Student: The target is an IraD/Gp25-like domain-containing protein from Persephonella hydrogeniphila: MMLKTEFQNLLEDINQSIDVILFTRKGEKIFEPEFGCGIWELLDRGIEQVPVLIASVYDALNKWEKRIRVDKVKINSFEPNTGQVSIEIYYTMRNNNERGIYRGNLS

The starting binder is a nanobody: QVQLVETGGGLVQPGGSLRLSCTASGFTVGDRAMTWYRQAPGKQRELVAVIFSGSDKANYTDSVRGRFTISRDNTKNMVYLQMNSLKPEDTAVYYCNVLYSSSWGQGTQVTVSS

Modelled complex:
């Protein structure tokens, strides 16, 4: 890519927002304690069932990233010994129907 | 006070069907991710299904995918589990719950036997 487009900048901004939401434990933001993702509480409690982890991610994004519709959340791998979760999120931007993908490793 | 009451269990032959119901009070089921778990004798409680908050999207443990369907009725404040093609391995007490809760009700017994 020789130049970034306004579309590419919007994708990067949305993916940064998703990253912040997923990496923020609820209660971590003192003045907004509901912000973040419930997946960390589930992992702390040893809850490792993939469908439940997916539901917690969907719940967080649906609440905190309103610019997208989440089409699919995929857990690629879960390493219990390290607590690392490899995740892909497929989404559609609501205002222009363009698709995006977030890829991350939560730990 | 949050309460969840499971009903609809019973004895059924292999290959049969049952529909479980979960009546909720003290909160709105549509605003929460809702789950079904089950516990067979001598085993740990295991996830069966989850329906996502604010939508009808759902996910399932592999052993029930394609046979069970979780749903909800927001006007009645109820969650359902439609169980088709039942197997003896599905025999368990079934529990309804809210995603993040660790408090369990009485459950409803499902027995699949010839």
């Amino acid at each position: 890519m020789m130049l970034k487009t306004e579309f590419q900048n919007l994708l990067e901004d949305i993916n940064q927002s998703i990253d912040v939401i997923l990496f923020t434990r609820k209660g971590e933001k003192i003045f907004e304690p509901e912000f973040g993702c419930g997946i960390w509480e589930l992992l702390d409690r040893g809850i490792e069932q993939v469908p439940v982890l997916i539901a917690s991610v969907y719940d967080a994004l649906n609440k905190w990233e309103k610019r997208i519709r989440v089409d699919k959340v995929k857990i690629n791998s879960f390493e219990p010994n390290t607590g690392q979760v490899s995740i892909e999120i497929y989404y559609t931007m609501r205002n222009n129907n363009e698709r995006g993908i977030y890829r991350g490793n939560l730990s | 006070q949050v309460q969840l009451v499971e009903t609809g269990g019973g004895l059924v032959q292999p290959g049969g069907s049952l529909r479980l119901s979960c009546t909720a009070s003290g909160f709105t089921v549509g605003d929460r991710a809702m789950t079904w778990y089950r516990q067979a004798p001598g085993k740990q409680r295991e996830l069966v299904a989850v329906i996502f908050s604010g939508s009808d999207k759902a996910n399932y443990t592999d052993s029930v995918r394609g046979r069970f369907t979780i749903s909800r009725d927001n006007t009645k404040n109820m969650v359902y589990l439609q169980m088709n093609s039942l197997k003896p391995e599905d025999t368990a007490v079934y529990y309804c719950n809210v995603l993040y809760s660790s408090s369990w009700g009485q459950g409803t017994q499902v027995t699949v036997s010839s």

Numbering each chain sequentially, where do they meet?

Tutor: On a mostly helical patch of the target. The binder's L47, V50 and N59 gather around target P51. In CDR2, F52 and K57 lie against target Y58, and S53 hydrogen-bonds to target D59. In CDR3, L99 covers target V52, A55 and S56, while Y100 reaches target G38, L42, R45 and S56. All structures and binding changes here are computed, with no measurement to confirm them.

Student: We substitute binder residues, comparing each mutant with the best design so far, the template. Is S53T with S55G and S102N bad news for binding?

Tutor: No, predicted binding stays about the same. The binder's T53 trades the hydrogen bond to target D59 for a backbone-mediated one to target N62, and its N102 gains one to target R45. Binder position 55 makes no lasting contact either way. The new bonds bring no clear net gain, so the template stays.

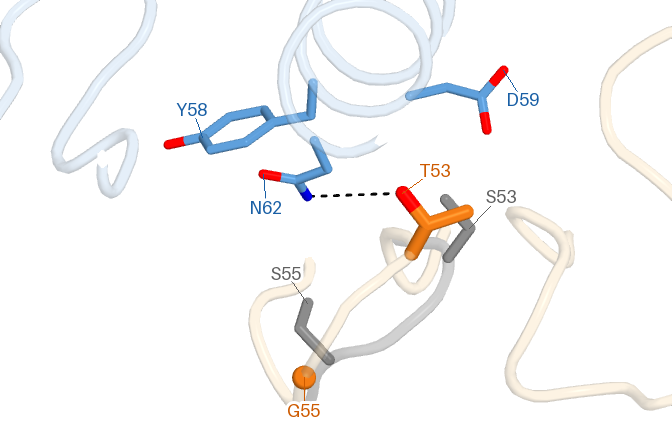
S53T and S55G near target Y58, D59 and N62, with old side chains gray, new ones orange and target residues blue. Each close-up shows one of several predicted models, with close polar atoms joined by dashes; the text counts only contacts that most of the models share.

Student: Does L99F with S102N improve complementarity?

Tutor: No, predicted binding worsens sharply, and the mutant has no reliable docked position. S102N was part of the previous, neutral mutant, so suspicion falls on L99F. A rigid ring may fit poorly where leucine lies against target V52, A55 and S56.

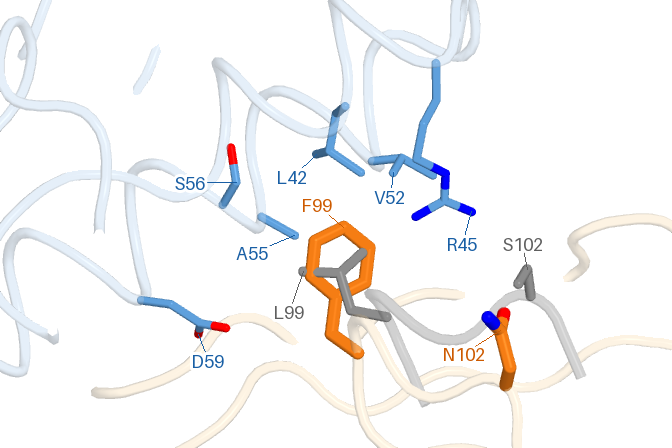
L99F and S102N near target L42, R45, V52, A55, S56 and D59.

Student: Does F52A with L99Y strengthen or weaken the complex?

Tutor: It is predicted to weaken it, and the model cannot place this mutant confidently. The binder loses the ring that covered target I54, A55 and Y58 and again gets an aromatic at 99. Their effects can't be separated.

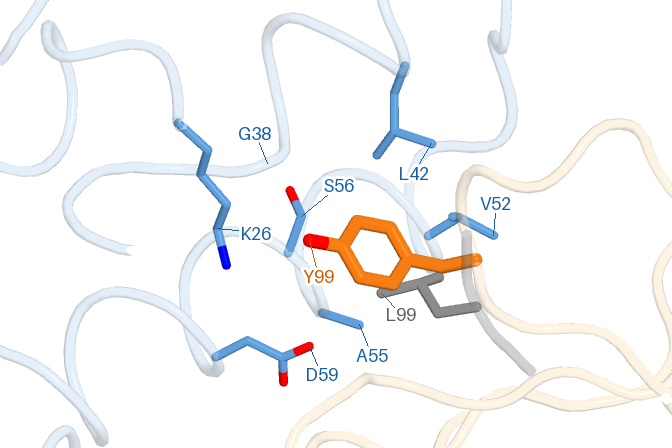
L99Y near target K26, G38, L42, V52, A55, S56 and D59.

Student: Judge the S53L and S55T mutant: does binding drop?

Tutor: Yes, steeply in the prediction, with no trustworthy pose. Leucine cannot make the binder serine's hydrogen bond to target D59, but threonine gave that up too at little apparent cost. A larger, greasy group beside an acid may be the trouble, though S55T could contribute.

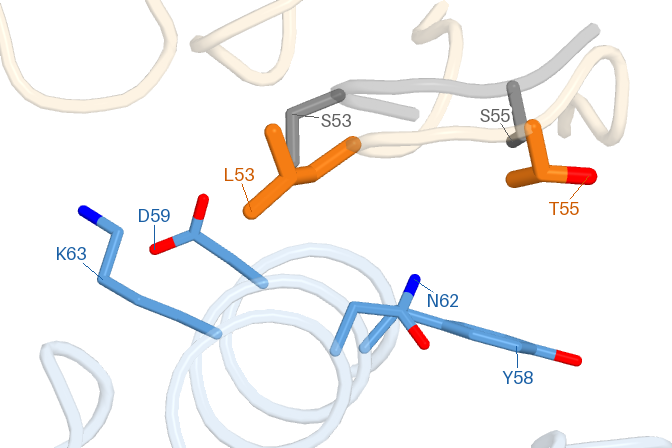
S53L and S55T near target Y58, D59, N62 and K63.

Student: Is S53G with Y100D bad news?

Tutor: Yes, binding is expected to suffer. The binder's D100 forms a salt bridge with target K26 but gives up the tyrosine's packing and the backbone hydrogen bond with target R45. Binder G53 bonds to target N62 instead of D59, which now pairs with binder R32. The binder's V50 and K57 also come away from target A55 and Y58. The new charge pairs apparently don't repay those losses.

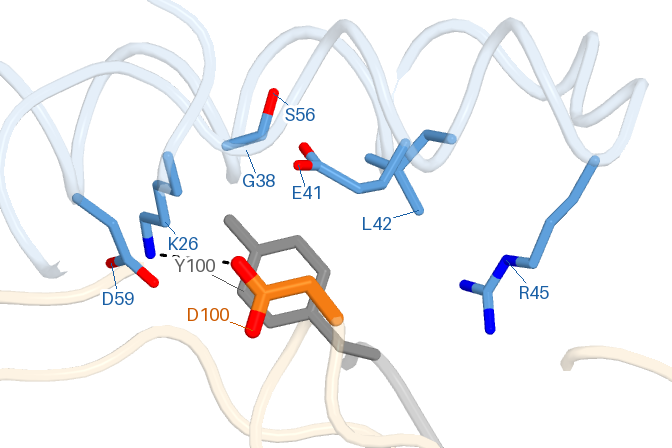
Y100D near target K26, G38, E41, L42, R45, S56 and D59.

Student: Do F52L, S53A and K57W make a better fit?

Tutor: Yes, predicted binding improves greatly, and this becomes the template. The binder's K57 touched target Y58 and hydrogen-bonded to the backbone of target V70 and D71; W57 instead spreads over target I54, A55 and Y58. Binder L52 sits against target A55, Y58 and D59, while A53 only grazes D59. A broad ring on that hydrophobic surface plausibly outweighs the lost hydrogen bonds, but the three substitutions share the credit.

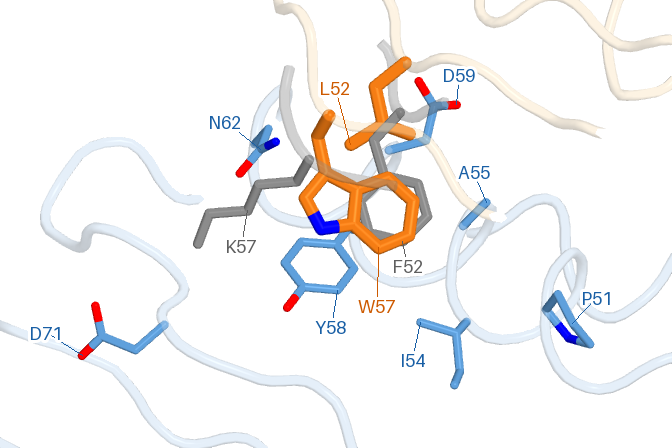
F52L and K57W near target P51, I54, A55, Y58, D59, N62 and D71.

Student: Does A33S with L52I leave the complex stronger or weaker?

Tutor: Stronger, by prediction, so both carry forward. In CDR1, the binder's A33 hardly reached target D59, whereas S33 hydrogen-bonds to it. Binder I52 keeps leucine's contacts and adds target N62. A small hydroxyl suits a nearby carboxylate, though either substitution could drive the gain.

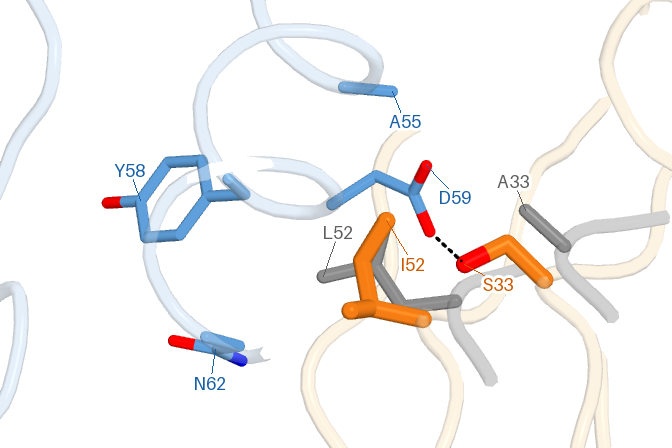
L52I and A33S near target A55, Y58, D59 and N62.

Student: Judge I52A with Y100G: does binding fall?

Tutor: No, predicted binding climbs, making this the template. The binder's A52 retains only target Y58. Its G100 sheds all the tyrosine's side-chain contacts, including a hydrogen bond to target D59, but keeps the backbone bond with target R45. Meanwhile binder R32 forms a salt bridge with target D59, and binder S33 settles against target A55, bonding to its backbone. Trimming both side chains may let CDR1 sit closer. Alanine at 52 was also in a weaker mutant, with L99Y, so its surroundings seem to matter.

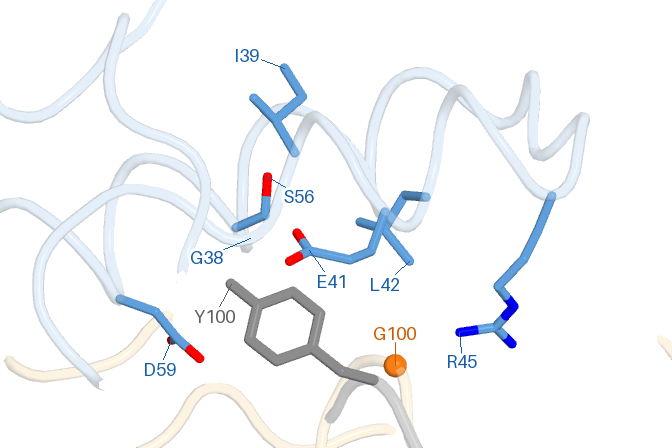
Y100G near target G38, I39, E41, L42, R45, S56 and D59.

Student: Are S33R, A52I and G54Q bad news?

Tutor: Yes, predicted binding suffers badly, and the binder shifts position. Its R33 hydrogen-bonds to target S56 but loses serine's bonds to target A55 and D59, and the binder's R32 salt bridge goes too. Binder I52 regains packing, while Q54, like glycine, only brushes target N62. Isoleucine served well at 52 earlier, so I suspect arginine is too long for position 33. The template stands.

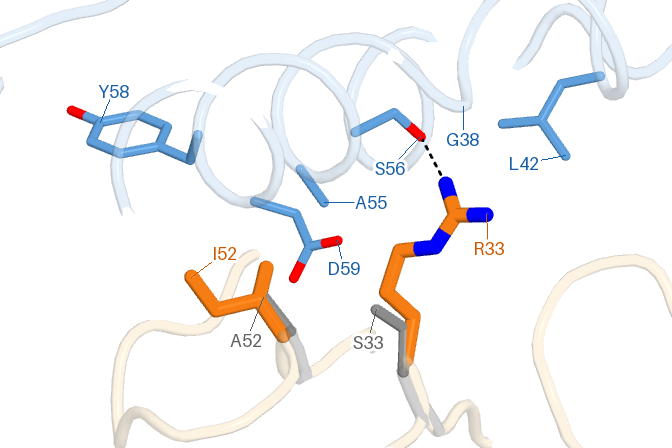
S33R and A52I near target G38, L42, A55, S56, Y58 and D59, with the old binder laid onto the new pose.

Student: Do S33G, S55N and L99F improve complementarity?

Tutor: No, modelled binding is far worse. The binder's G33 keeps only a backbone bond to target D59. Its F99 touches the same residues as leucine, and N55 adds a bond to the backbone of target V70. But the binder's R32 salt bridge and G100 bond to target R45 both vanish. Losing the hydroxyl and enlarging position 99 could each unsettle those anchors.

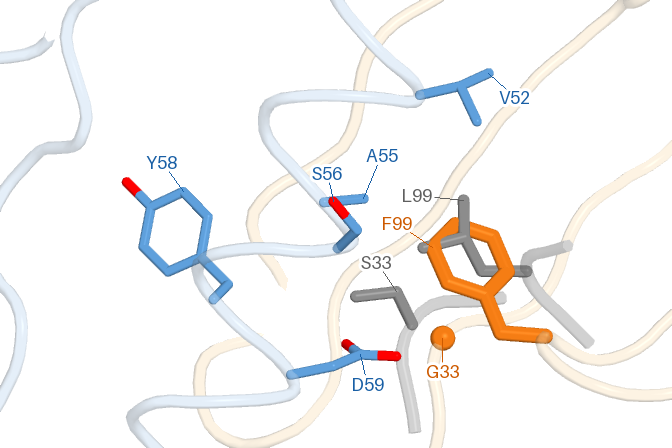
L99F and S33G near target V52, A55, S56, Y58 and D59.

Student: Does R32Y with S33Y strengthen or weaken the complex?

Tutor: The prediction is a much weaker complex, with no dependable pose. Both CDR1 residues that hold target D59 are replaced. Tyrosine cannot supply arginine's charge, and probably cannot fit where serine nestles against target A55.

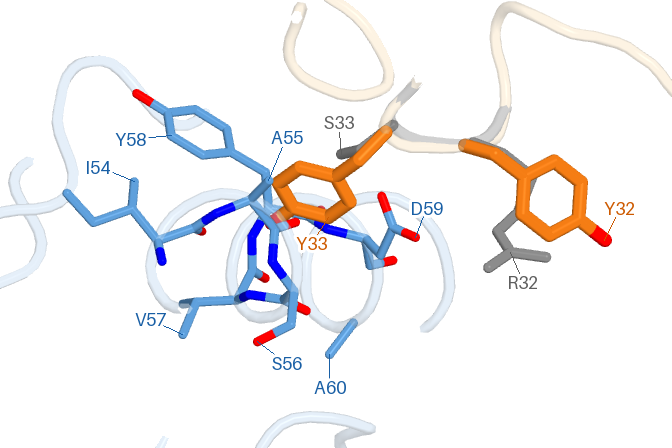
S33Y and R32Y near target I54, A55, S56, V57, Y58, D59 and A60, with the mutant laid onto the template's pose.

Student: Judge R32Y with A52Y: does binding drop?

Tutor: Yes, it is predicted to drop. The binder's Y52 extends from target Y58 to I54 and A55 and bonds to the backbone of target P51, but its Y32 scarcely meets target D59. The extra packing apparently fails to replace the salt bridge, and may also displace the binder's V50 and S55, which each lose a contact.

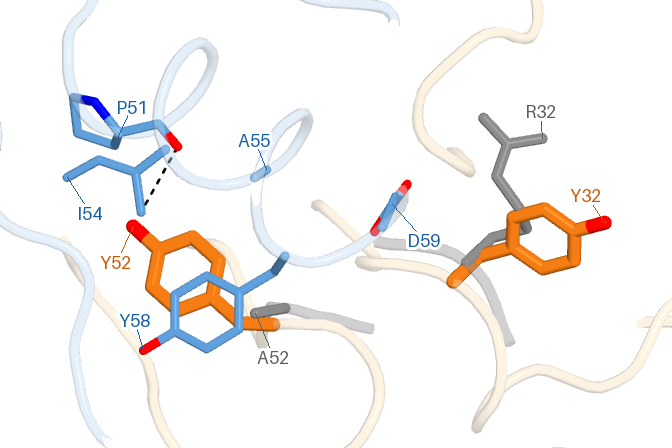
A52Y and R32Y near target P51, I54, A55, Y58 and D59.

Student: Are G30Y, R32Q and V50E bad news?

Tutor: Yes, predicted binding suffers heavily, and no convincing pose emerges. The binder's G30 only skimmed target N62, so its contacts say little. Glutamine at 32 cannot form the salt bridge, and glutamate at 50 puts a charge where valine rested on the nonpolar target P51. Either could be costly.

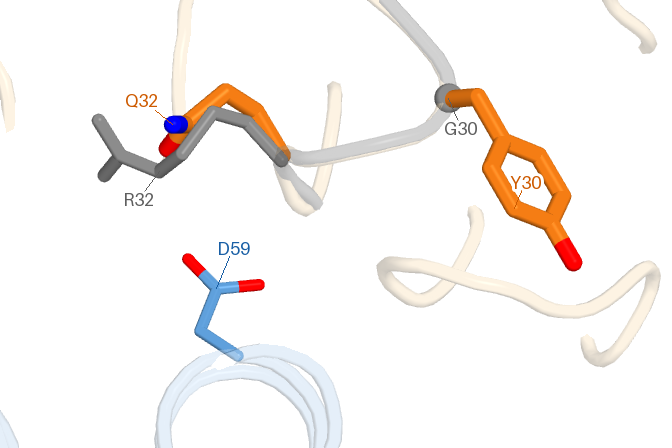
R32Q and G30Y near target D59, with the mutant laid onto the template's pose.

Student: Does R32Y with V50Y improve the fit?

Tutor: No, computed binding worsens greatly, and the docking is uncertain. R32Y did less harm alongside A52Y, which hints that tyrosine at binder position 50 adds its own problem, perhaps crowding target P51.

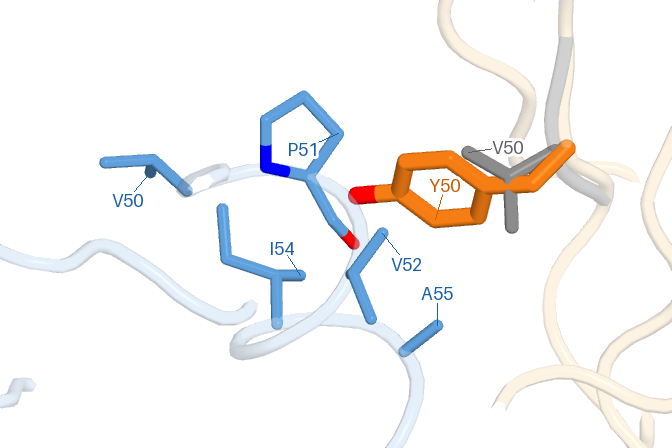
V50Y near target V50, P51, V52, I54 and A55, with the mutant laid onto the template's pose.

Student: Do S55K, L99I and G100S strengthen or weaken the complex?

Tutor: They are predicted to weaken it greatly. Yet the binder's K55 still touches target Y58, its I99 keeps leucine's partners and adds target D59, and its S100 retains the backbone bond with target R45. The contacts don't explain this loss.

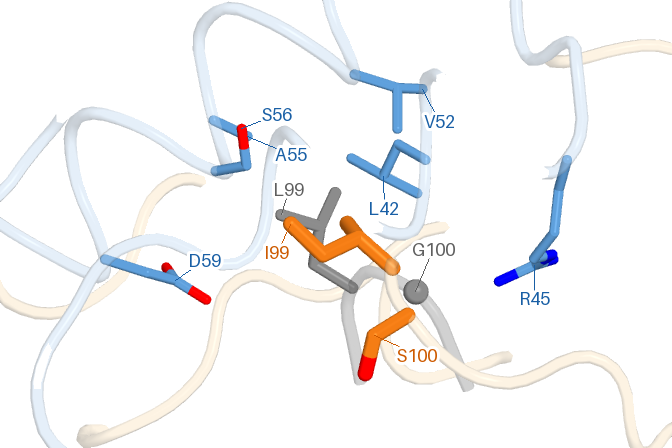
L99I and G100S near target L42, R45, V52, A55, S56 and D59.

Student: Judge S33Y with L99F: does binding decline?

Tutor: Yes, sharply in the model, which finds no secure pose. Both binder positions lie against target A55, and two rings probably overcrowd the place that serine and leucine fill.

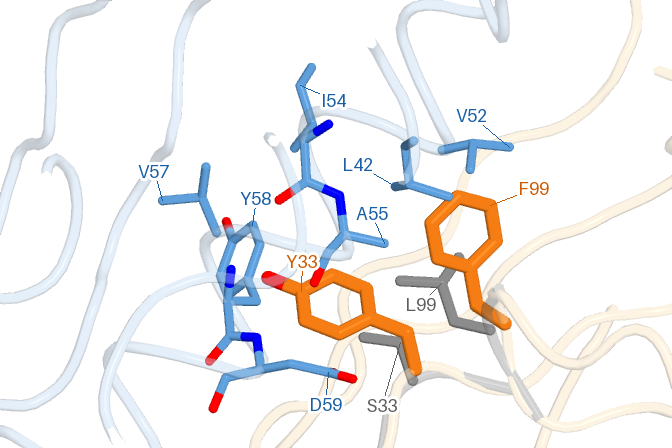
L99F and S33Y near target L42, V52, I54, A55, V57, Y58 and D59, with the mutant laid onto the template's pose.

Student: Which design comes out best?

Tutor: The template carrying A33S, F52A, S53A, K57W and Y100G. It has a confidently modelled interface and is predicted to bind far better than the start: QVQLVETGGGLVQPGGSLRLSCTASGFTVGDRSMTWYRQAPGKQRELVAVIAAGSDWANYTDSVRGRFTISRDNTKNMVYLQMNSLKPEDTAVYYCNVLGSSSWGQGTQVTVSS

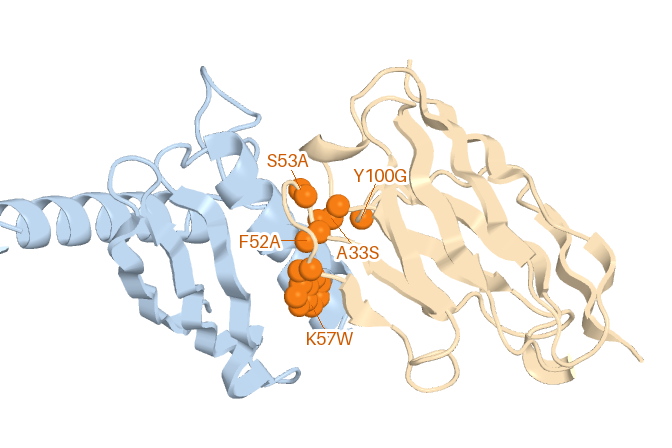
The whole final complex, with the target pale blue, the binder pale orange and side chains that differ from the start as orange spheres.

Student: So what does this target want from a binder?

Tutor: The predictions favor a hydrophobic cover beside a polar grip on target D59. The binder's W57 lies over target P51, I54 and Y58, V50 rests on target P51, and L99 covers target V52, A55 and S56. The grip comes from a positive charge at binder position 32 and a small hydroxyl at 33. Alanines at binder positions 52 and 53 and glycine at 100 appear to leave room for it, while the backbone at 100 holds target R45.

The predictions disfavor removing the binder's R32, bulk at 33, acid or tyrosine at 50, and replacing L99 with an aromatic or isoleucine. Every substitution came with others, so these preferences are inferences, and added contacts alone are no sign of better predicted binding.